Mutating an antibody against an HPt domain-containing protein

The surface this antibody covers is a patch of helices and neighboring loops on an HPt domain-containing protein from Terasakiella. Every effect on binding described here comes from a calculation on computed structures, and none has been measured.

The target sequence is: MTDQSEMLEKLKLLRERFTQRLKDTHTEISTWSGNSHITALIEICHKLAGTAGTYGYGELSVEMKTLELQLIDIKDQDLTDEQALTLYKKAEETIKNALK

The starting antibody Fv is: VH: QVQLVQSGAEVKKPGASVKVSCKGSGYNFTRNAIHWVRQAPGQRLEWIGEINPRSGYPRYNQKFKGRVTLTVDISASTAYMELSSLRSEDTAVYYCARLSGFVPDNDIWGQGTLVTVSS VL: DVVMTQSPLSLPVTPGEPASISCRSSQSLSSRQISSTLNWYLQKPGQSPQLLIYGVSDRFSGVPDRFSGSGSGTDFTLKISRVEAEDVGVYYCMQSNLRGVTFGQGTKVEIK

Co-folded model of the target and the binder:
């Protein structure tokens, strides 16, 4: 029965570490300008969609999967810097809301 | 001060072409799409197309594809709209604009260019 | 192509009273279109259009709080809680996405 208690404590610590990764990711995206970060954004969304649910961020996982699919759908379009910034800000907002 | 300043009014005969200029100032011209919108007297706003100033790549309303050409001169911070095979129905005020997206940004419209097509 | 349909097309109002303008899109705007937006513009007589509302519900800088936007999916509304004389003009809803831009027919608001 101590095995379940130890597992819950390990998950709490891993969630705290994952929360710090979310903060760091938010900060990284906030520095982006121009239209060259769409592929990197897709990769971030993909990774978060696949991992966030494990750390208790189930809603973020669903939102990141939705965002990933939308970004893939438009990745080959000729985006202006403003259009790309809009997409970066959407991702920032999604992460920020998960951290509340 | 961010602004879009357009070239002056034009009077054209049917079958001619017109080229309207739109000079941007006060901001990084390559950051935002330049949209072109027209309004015939007493009519709704009608989107003609847009151009990405960084790439020079245009997108057109299908209604105008084949008659409209959008270009940009980055060094002059100026976008151009050329409309060919003019008809009297093309008489309108033509605007260039930066249109706001999902994130708050300045929505800026040029002053408009009246193009009159008459015989 | 997305078609935007406004109603009413003409809206006579009494100063101090509320007003409401409806805009419907032929396709859902909110959940599928990552860069899609629904904006409201006011065109006063003899002027270029001016942005009032962007992103369905956000007021542009300097726009009075008597203007509010709401809606989702295919149905959107602009409300003016207390109409003032300076609010006259033609109101347009606008959809924008990465494939293009579409305006509604316009709603002419005038004092009766």
């Amino acid at each position: 029965m101590t095995d379940q208690s130890e597992m819950l404590e390990k998950l709490k610590l891993l969630r705290e570490r994952f929360t710090q990764r979310l903060k760091d990711t938010h900060t990284e995206i906030s520095t982006w300008s121009g239209n060259s970060h769409i592929t990197a954004l897709i990769e971030i969304c993909h990774k978060l969609a696949g991992t966030a649910g494990t750390y208790g961020y189930g809603e973020l996982s669903v939102e990141m999967k939705t965002l990933e699919l939308q970004l893939i759908d438009i990745k080959d379009q000729d985006l202006t810097d403003e259009q790309a910034l809009t997409l970066y800000k959407k991702a920032e907002e999604t992460i920020k809301n998960a951290l509340k | 001060q961010v602004q879009l300043v357009q070239s002056g009014a034009e009077v054209k005969k049917p079958g001619a072409s017109v080229k309207v200029s739109c000079k941007g100032s006060g901001y990084n011209f390559t950051r935002n799409a330049i949209h072109w919108v027209r309004q015939a007297p007493g009519q709704r706003l009608e989107w003609i197309g847009e151009i990405n100033p960084r790439s020079g790549y245009p997108r057109y309303n299908q209604k105008f594809k084949g008659r409209v050409t959008l270009t940009v001169d980055i060094s002059a911070s100026t976008a151009y709209m050329e409309l060919s095979s003019l008809r009297s129905e093309d008489t309108a005020v033509y605007y260039c604009a930066r249109l706001s997206g999902f994130v708050p940004d300045n929505d800026i419209w040029g002053q408009g260019t009246l193009v009159t097509v008459s015989s | 192509d997305v078609v935007m349909t406004q109603s009413p097309l003409s809206l006579p109002v009494t100063p101090g009273e509320p007003a409401s303008i409806s805009c419907r899109s032929s396709q859902s705007l909110s959940s599928r279109q990552i860069s899609s937006t629904l904006n409201w513009y006011l065109q006063k007589p003899g002027q270029s259009p001016q942005l009032l509302i962007y992103g369905v519900s956000d007021r542009f800088s300097g726009v009075p709080d008597r203007f509010s936007g709401s809606g989702s999916g295919t149905d959107f509304t602009l409300k003016i809680s207390r109409v003032e004389a300076e609010d006259v003009g033609v109101y347009y809803c606008m959809q924008s996405n990465l494939r293009g831009v579409t305006f509604g027919q316009g709603t002419k608001v005038e004092i009766k």

Numbering runs sequentially along each chain rather than by an antibody convention. Each step mutates the baseline, the best design so far, and is compared with it.

1. What happens with heavy-chain S55N, Y57V and R59Y? All three original residues lie in CDR-H2 and meet target D78: the serine hydrogen-bonds to it, the tyrosine rests against it and the arginine bonds to its backbone. Predicted binding is far weaker. No reliable pose emerges, but disturbing several partners of one loop residue plausibly removes an anchor.

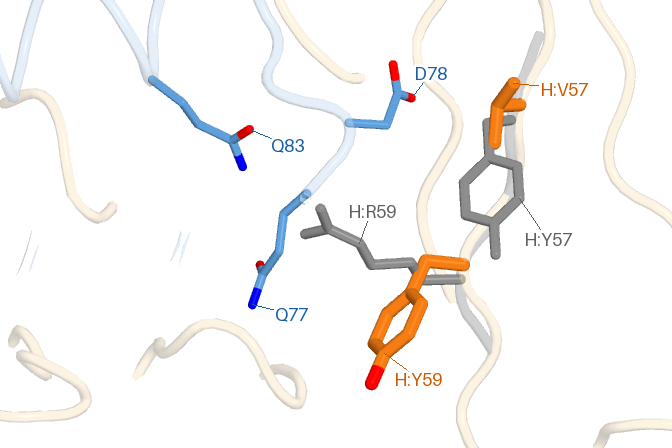
Heavy-chain R59Y and Y57V are overlaid on the baseline pose near target Q77, D78 and Q83, with old side chains gray, new ones orange and target residues blue. Dashes in these pictures mark polar contacts in a single prediction; the text follows the consensus of the predictions, so the two can differ.

2. How do heavy-chain R59L, G101A and F102M fare? The arginine bonds to the backbone of target D78, while in CDR-H3 the glycine grazes target E82 and the phenylalanine lies against T86. The set is predicted to diminish binding. The new contacts are uncertain, though leucine cannot supply arginine's side-chain hydrogen bonds, which may contribute.

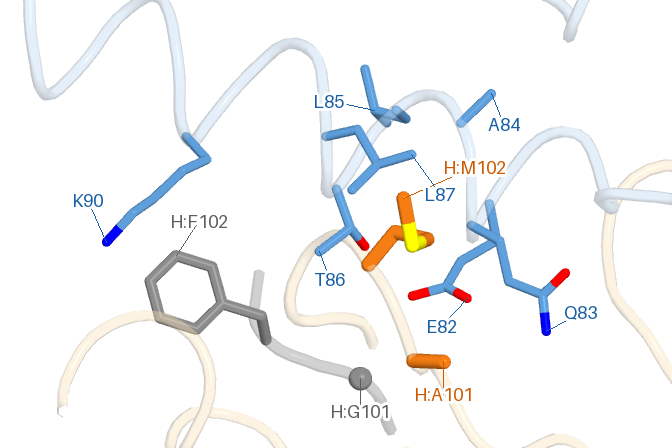
Heavy-chain F102M and G101A are overlaid on the baseline pose near target E82, T86 and K90.

3. What about heavy-chain R31N, N52Y and F102W? The CDR-H1 arginine pairs backbone to backbone with target E82, and the phenylalanine contacts T86. The CDR-H2 asparagine hydrogen-bonds to target D78 and the L79 backbone while touching T80. Predicted binding is much weaker, and the antibody cannot be placed with confidence. Perhaps tyrosine is too bulky for the asparagine's polar niche.

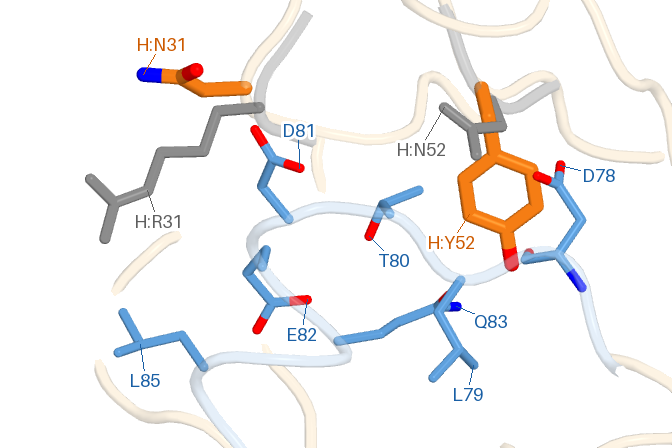
Heavy-chain N52Y and R31N are overlaid on the baseline pose beside target D78, L79, T80 and E82.

4. What follows from heavy-chain T30I and N32S with light-chain L98R? The threonine has no steady partner, the asparagine leans on target E82, and the CDR-L3 leucine sits against target I74, L79 and Q83. Together they are predicted to diminish binding greatly. The pose is unresolved, but pushing a charge against nonpolar side chains is a likely cost.

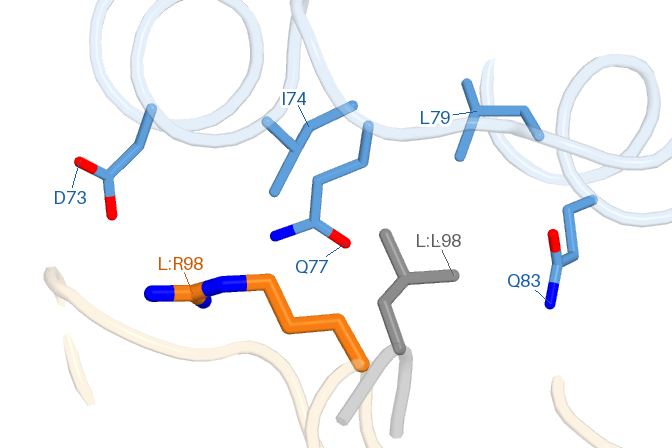
Light-chain L98R is overlaid on the baseline pose near target I74, L79 and Q83.

5. Where do heavy-chain N32R and V103T with light-chain I34W lead? The asparagine contacts target E82, the valine brushes T86 and K89, and the CDR-L1 isoleucine nestles among target L67, Q70, L71 and L87. Predicted binding is weaker. With no dependable structure, we can only suspect that tryptophan overfills this leucine-rich patch.

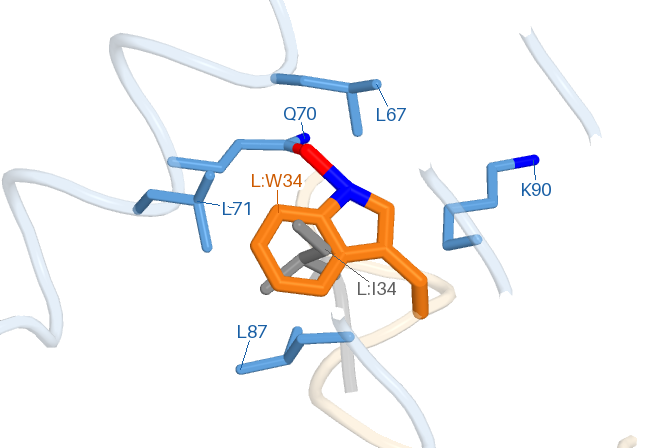
Light-chain I34W appears among target L67, Q70, L71, L87 and K90.

6. What would you expect of heavy-chain R31H and R54Y with light-chain L98S? The first arginine makes a backbone bond to target E82, the second forms a salt bridge with D81, and the leucine covers I74, L79 and Q83. Binding is predicted to be far weaker. No clear pose results, though giving up both a charge pair and a nonpolar contact could explain the loss.

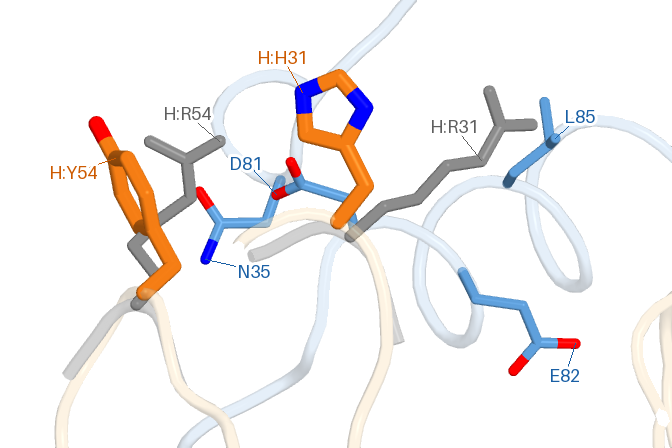
Heavy-chain R31H and R54Y are overlaid on the baseline pose near target N35, D81 and E82.

7. And if CDR-H2 takes heavy-chain N52T, R54N and R59N? The original residues hold the target from D78 to D81 through hydrogen bonds and a salt bridge. This is predicted to diminish binding sharply. The geometry is uncertain, but the shorter, neutral replacements probably serve this acidic stretch less well. The starting design remains the baseline.

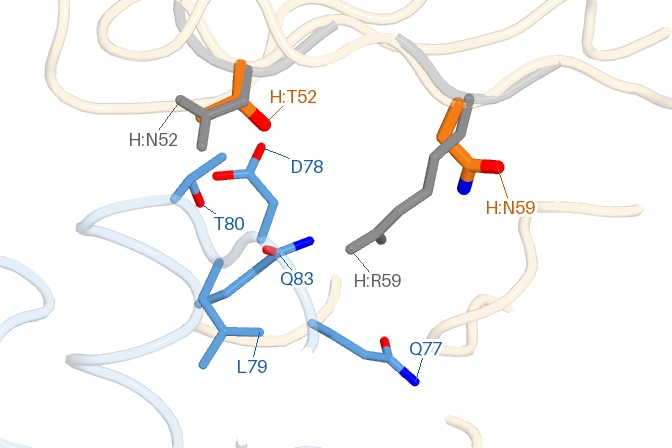
Heavy-chain N52T and R59N are overlaid on the baseline pose beside target Q77, D78, L79 and T80.

8. What comes of heavy-chain Y57K with light-chain I34L and S35L? The tyrosine rests on target D78, the isoleucine meets L67, Q70, L71 and L87, and the serine only skims L87. Predicted binding is far stronger, and this becomes the baseline. The lysine still contacts target D78. Light-chain L34 keeps the isoleucine's partners and adds target I74 and K90, while light-chain L35 lies across target Q83, T86 and L87. Light-chain L98 lets go of target Q83. Fuller nonpolar coverage of the helices and a positive charge near an aspartate may both help, but their shares cannot be separated.

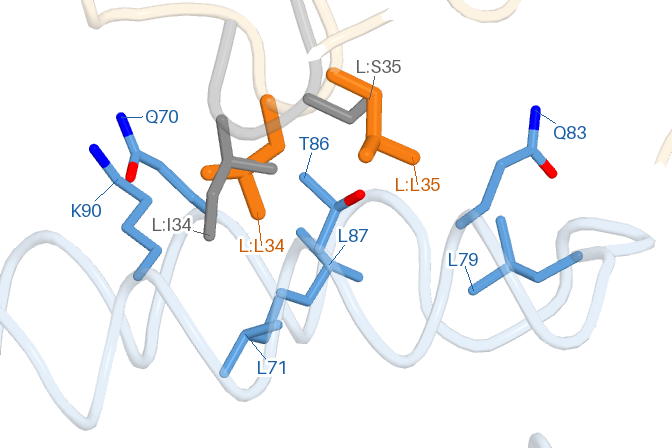
Light-chain I34L and S35L are shown with target Q70, L71, Q83, T86, L87 and K90.

9. Does heavy-chain K57H matter, given that the lysine lies against target D78? Predicted binding is about the same, so lysine stays. Histidine hardly reaches the aspartate, which suggests that close contact from this position contributes little.

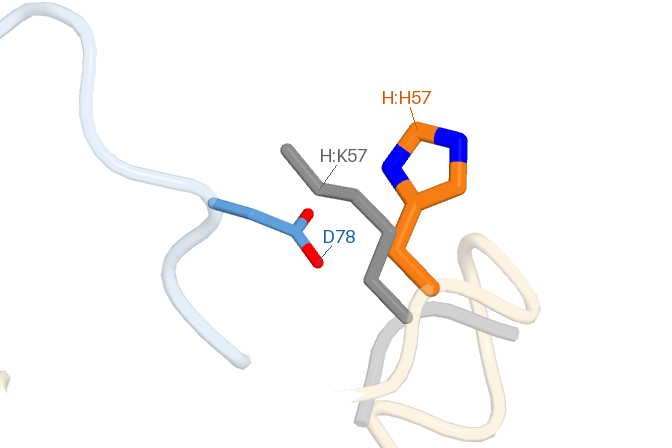
Heavy-chain K57H is shown beside target D78.

10. How about heavy-chain A33N and R54K with light-chain S31N? The alanine grazes target T80, the arginine pairs with D81, and the serine's backbone bonds to Q70. Predicted binding is essentially unchanged, and the baseline stands. The lysine preserves the salt bridge, heavy-chain N33 settles against target T80, and heavy-chain V103 gains contact with target E82, but light-chain N31 has no steady partner. These changes may cancel, or each may be minor.

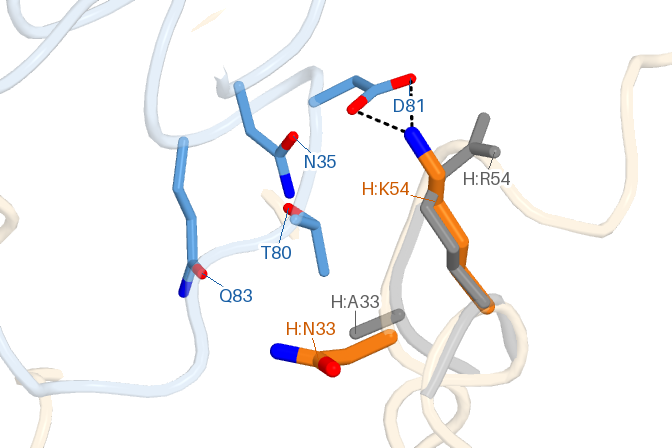
Heavy-chain R54K and A33N appear with target N35, T80, D81 and Q83.

11. What do heavy-chain A33E, S55T and R59N do? The alanine lightly touches target T80, the serine hydrogen-bonds to D78, and the arginine now only brushes Q77. They are predicted to diminish binding severely. There is no trustworthy pose, but adding a negative charge and removing a positive one near target D78 and D81 could cause repulsion.

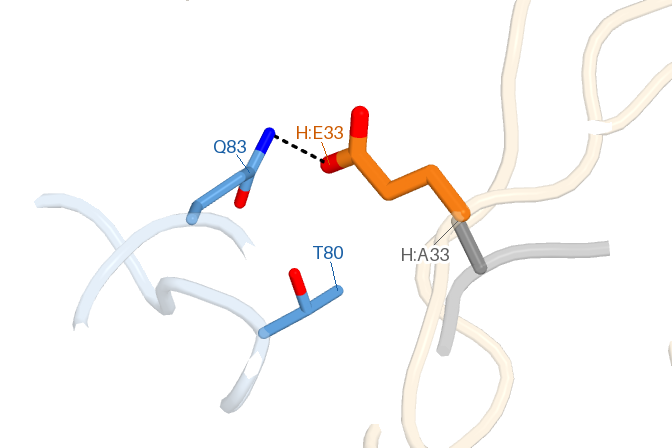
Heavy-chain A33E is shown near target T80 and Q83.

12. What if heavy-chain F102E puts an acid in place of the ring resting on target T86? Predicted binding is stronger, and the mutation joins the baseline. Glutamate keeps that contact and adds a salt bridge with target K90. As the only mutation it earns the credit, probably because it offers the lysine a complementary charge.

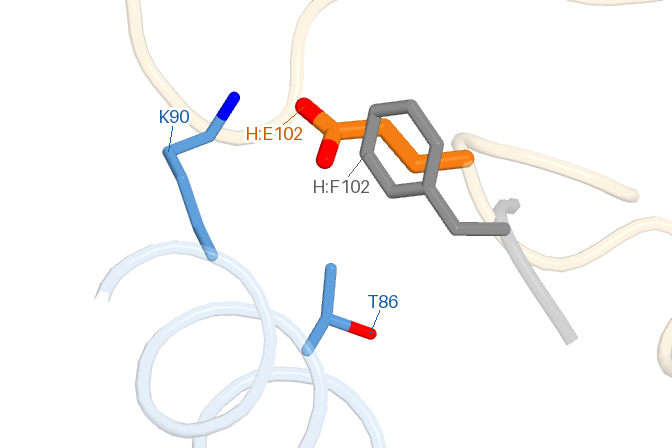
Heavy-chain F102E appears beside target T86 and K90.

13. How does the design respond to heavy-chain R54K and K57R with light-chain S31R? The outgoing arginine touches and pairs with target D81, the lysine contacts D78, and the serine now just skims Q70. The trio is predicted to boost binding and is carried forward. Heavy-chain K54 keeps its hold on target D81 and adds a hydrogen bond to target N35. The other two positions keep their contacts, while heavy-chain R31 no longer rests against target D81. The new bond may help, but the same lysine brings no net gain in step 10, so we cannot single it out.

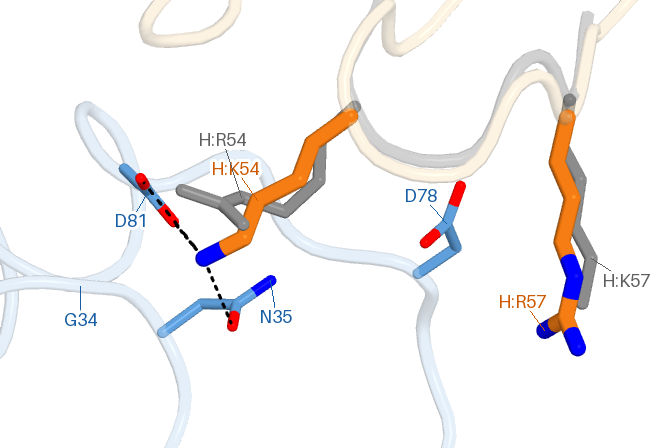
Heavy-chain R54K and K57R are shown with target G34, N35, D78 and D81.

14. What is the effect of heavy-chain S55R, where serine hydrogen-bonds to target D78? Predicted binding is weaker, even though arginine forms a salt bridge with that aspartate. The contacts alone do not explain this. A long, positive side chain may be awkward beside heavy-chain K54 and R57.

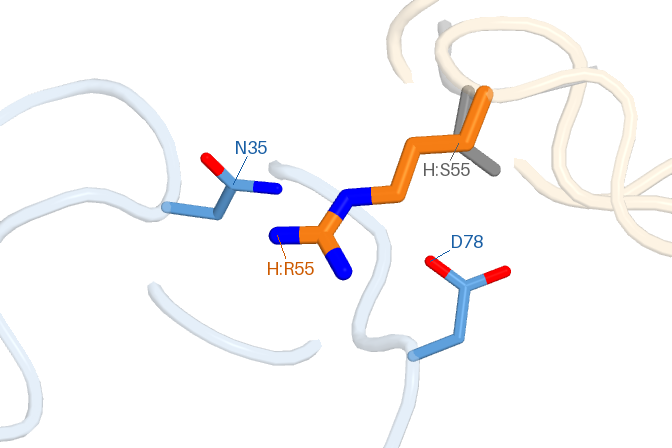
Heavy-chain S55R appears near target N35 and D78.

15. How does light-chain L35W compare, replacing the leucine that spans target Q83, T86 and L87? It is predicted to diminish binding greatly. Tryptophan retains target T86 and L87 but loses Q83, and light-chain L98 loses a baseline contact with target Q77. The large ring probably fits poorly and unsettles its neighbors.

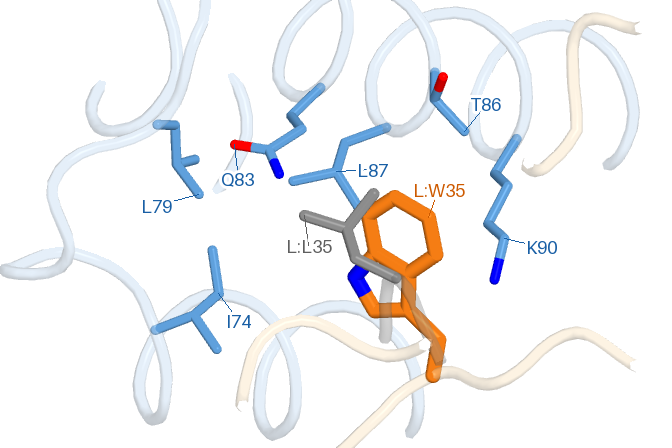
Light-chain L35W is shown among target I74, L79, Q83, T86, L87 and K90.

16. What changes with light-chain R31Y, where arginine makes only glancing contact with target Q70? Predicted binding holds roughly level, and the arginine is kept. Tyrosine finds no lasting partner, so neither side chain seems to do much at the interface.

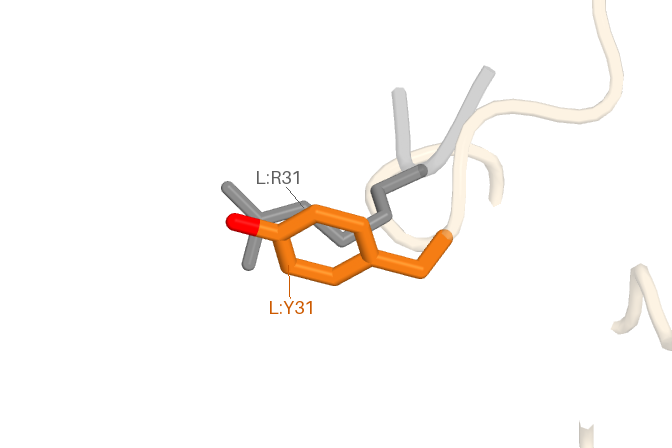
Light-chain R31Y is shown with no target residue close enough to draw.

17. What results from heavy-chain A33Q and V103Y with light-chain L35Q? The alanine grazes target T80, the valine brushes E82 and T86, and the leucine covers Q83, T86 and L87. Predicted binding is far weaker, despite new contacts. Heavy-chain Q33 meets target T80 and hydrogen-bonds to Q83, and the tyrosine lies against target T86 and K89. Light-chain Q35 keeps the leucine's partners and bonds to target T86 and the Q83 backbone. Elsewhere, heavy-chain R31 gains a backbone bond to target T80, light-chain L34 loses target L67, and light-chain L98 trades target Q77 for Q83. Burying polar groups may cost more than their hydrogen bonds repay, though no single mutation can be blamed.

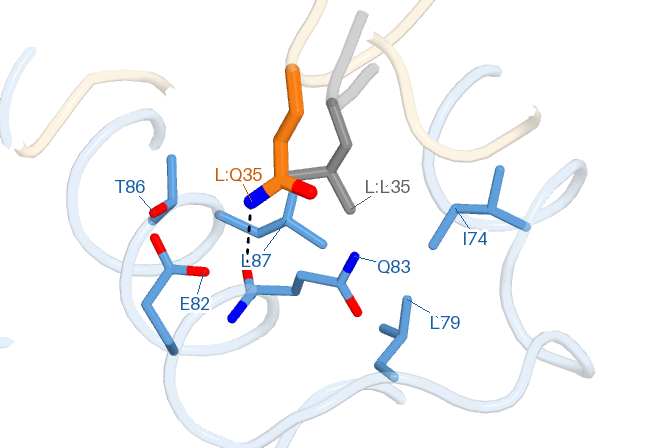
Light-chain L35Q appears with target I74, L79, E82, Q83, T86 and L87.

The best design overall comes from step 13, with predicted binding far stronger than at the start. It carries heavy-chain R54K, Y57R and F102E, and light-chain S31R, I34L and S35L.

Its sequence is: VH: QVQLVQSGAEVKKPGASVKVSCKGSGYNFTRNAIHWVRQAPGQRLEWIGEINPKSGRPRYNQKFKGRVTLTVDISASTAYMELSSLRSEDTAVYYCARLSGEVPDNDIWGQGTLVTVSS VL: DVVMTQSPLSLPVTPGEPASISCRSSQSLSRRQLLSTLNWYLQKPGQSPQLLIYGVSDRFSGVPDRFSGSGSGTDFTLKISRVEAEDVGVYYCMQSNLRGVTFGQGTKVEIK

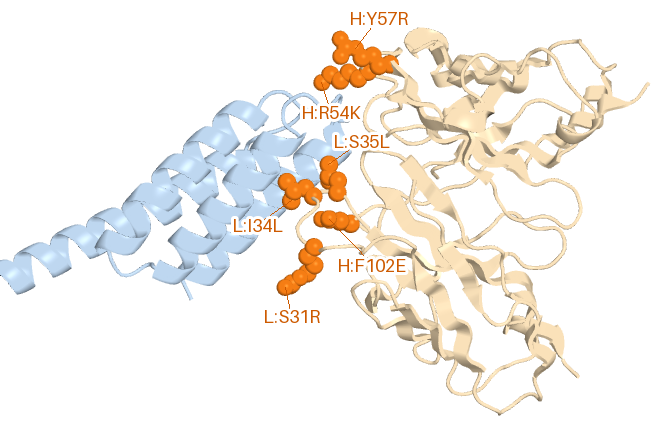
The whole final complex shows the target in pale blue and the antibody in pale orange, with side chains that differ from the start as orange spheres.

So what does this target want from a binder? Over its nonpolar patch, formed by L67, L71, I74, L79 and L87, the predictions favor medium-sized aliphatic side chains: leucines at light-chain 34, 35 and 98. Along the target's acidic stretch, they favor compact hydrogen-bonding residues facing D78, namely heavy-chain N52 and S55, and a positive charge at heavy-chain 54 facing target D81. Heavy-chain R31, N32 and N106 meet target E82, and a glutamate at heavy-chain 102 is favored opposite target K90. Heavy-chain 57 and light-chain 31 appear more tolerant.

The clearest things to avoid are tryptophan at light-chain 35 and arginine at heavy-chain 55, each predicted to diminish binding on its own. With less certainty, the combined mutations argue against polar replacements for the light-chain leucines, an acid at heavy-chain 33, and changing several partners of target D78 at once. An added hydrogen bond or salt bridge seems to be favored only when the side chain making it also suits its surroundings.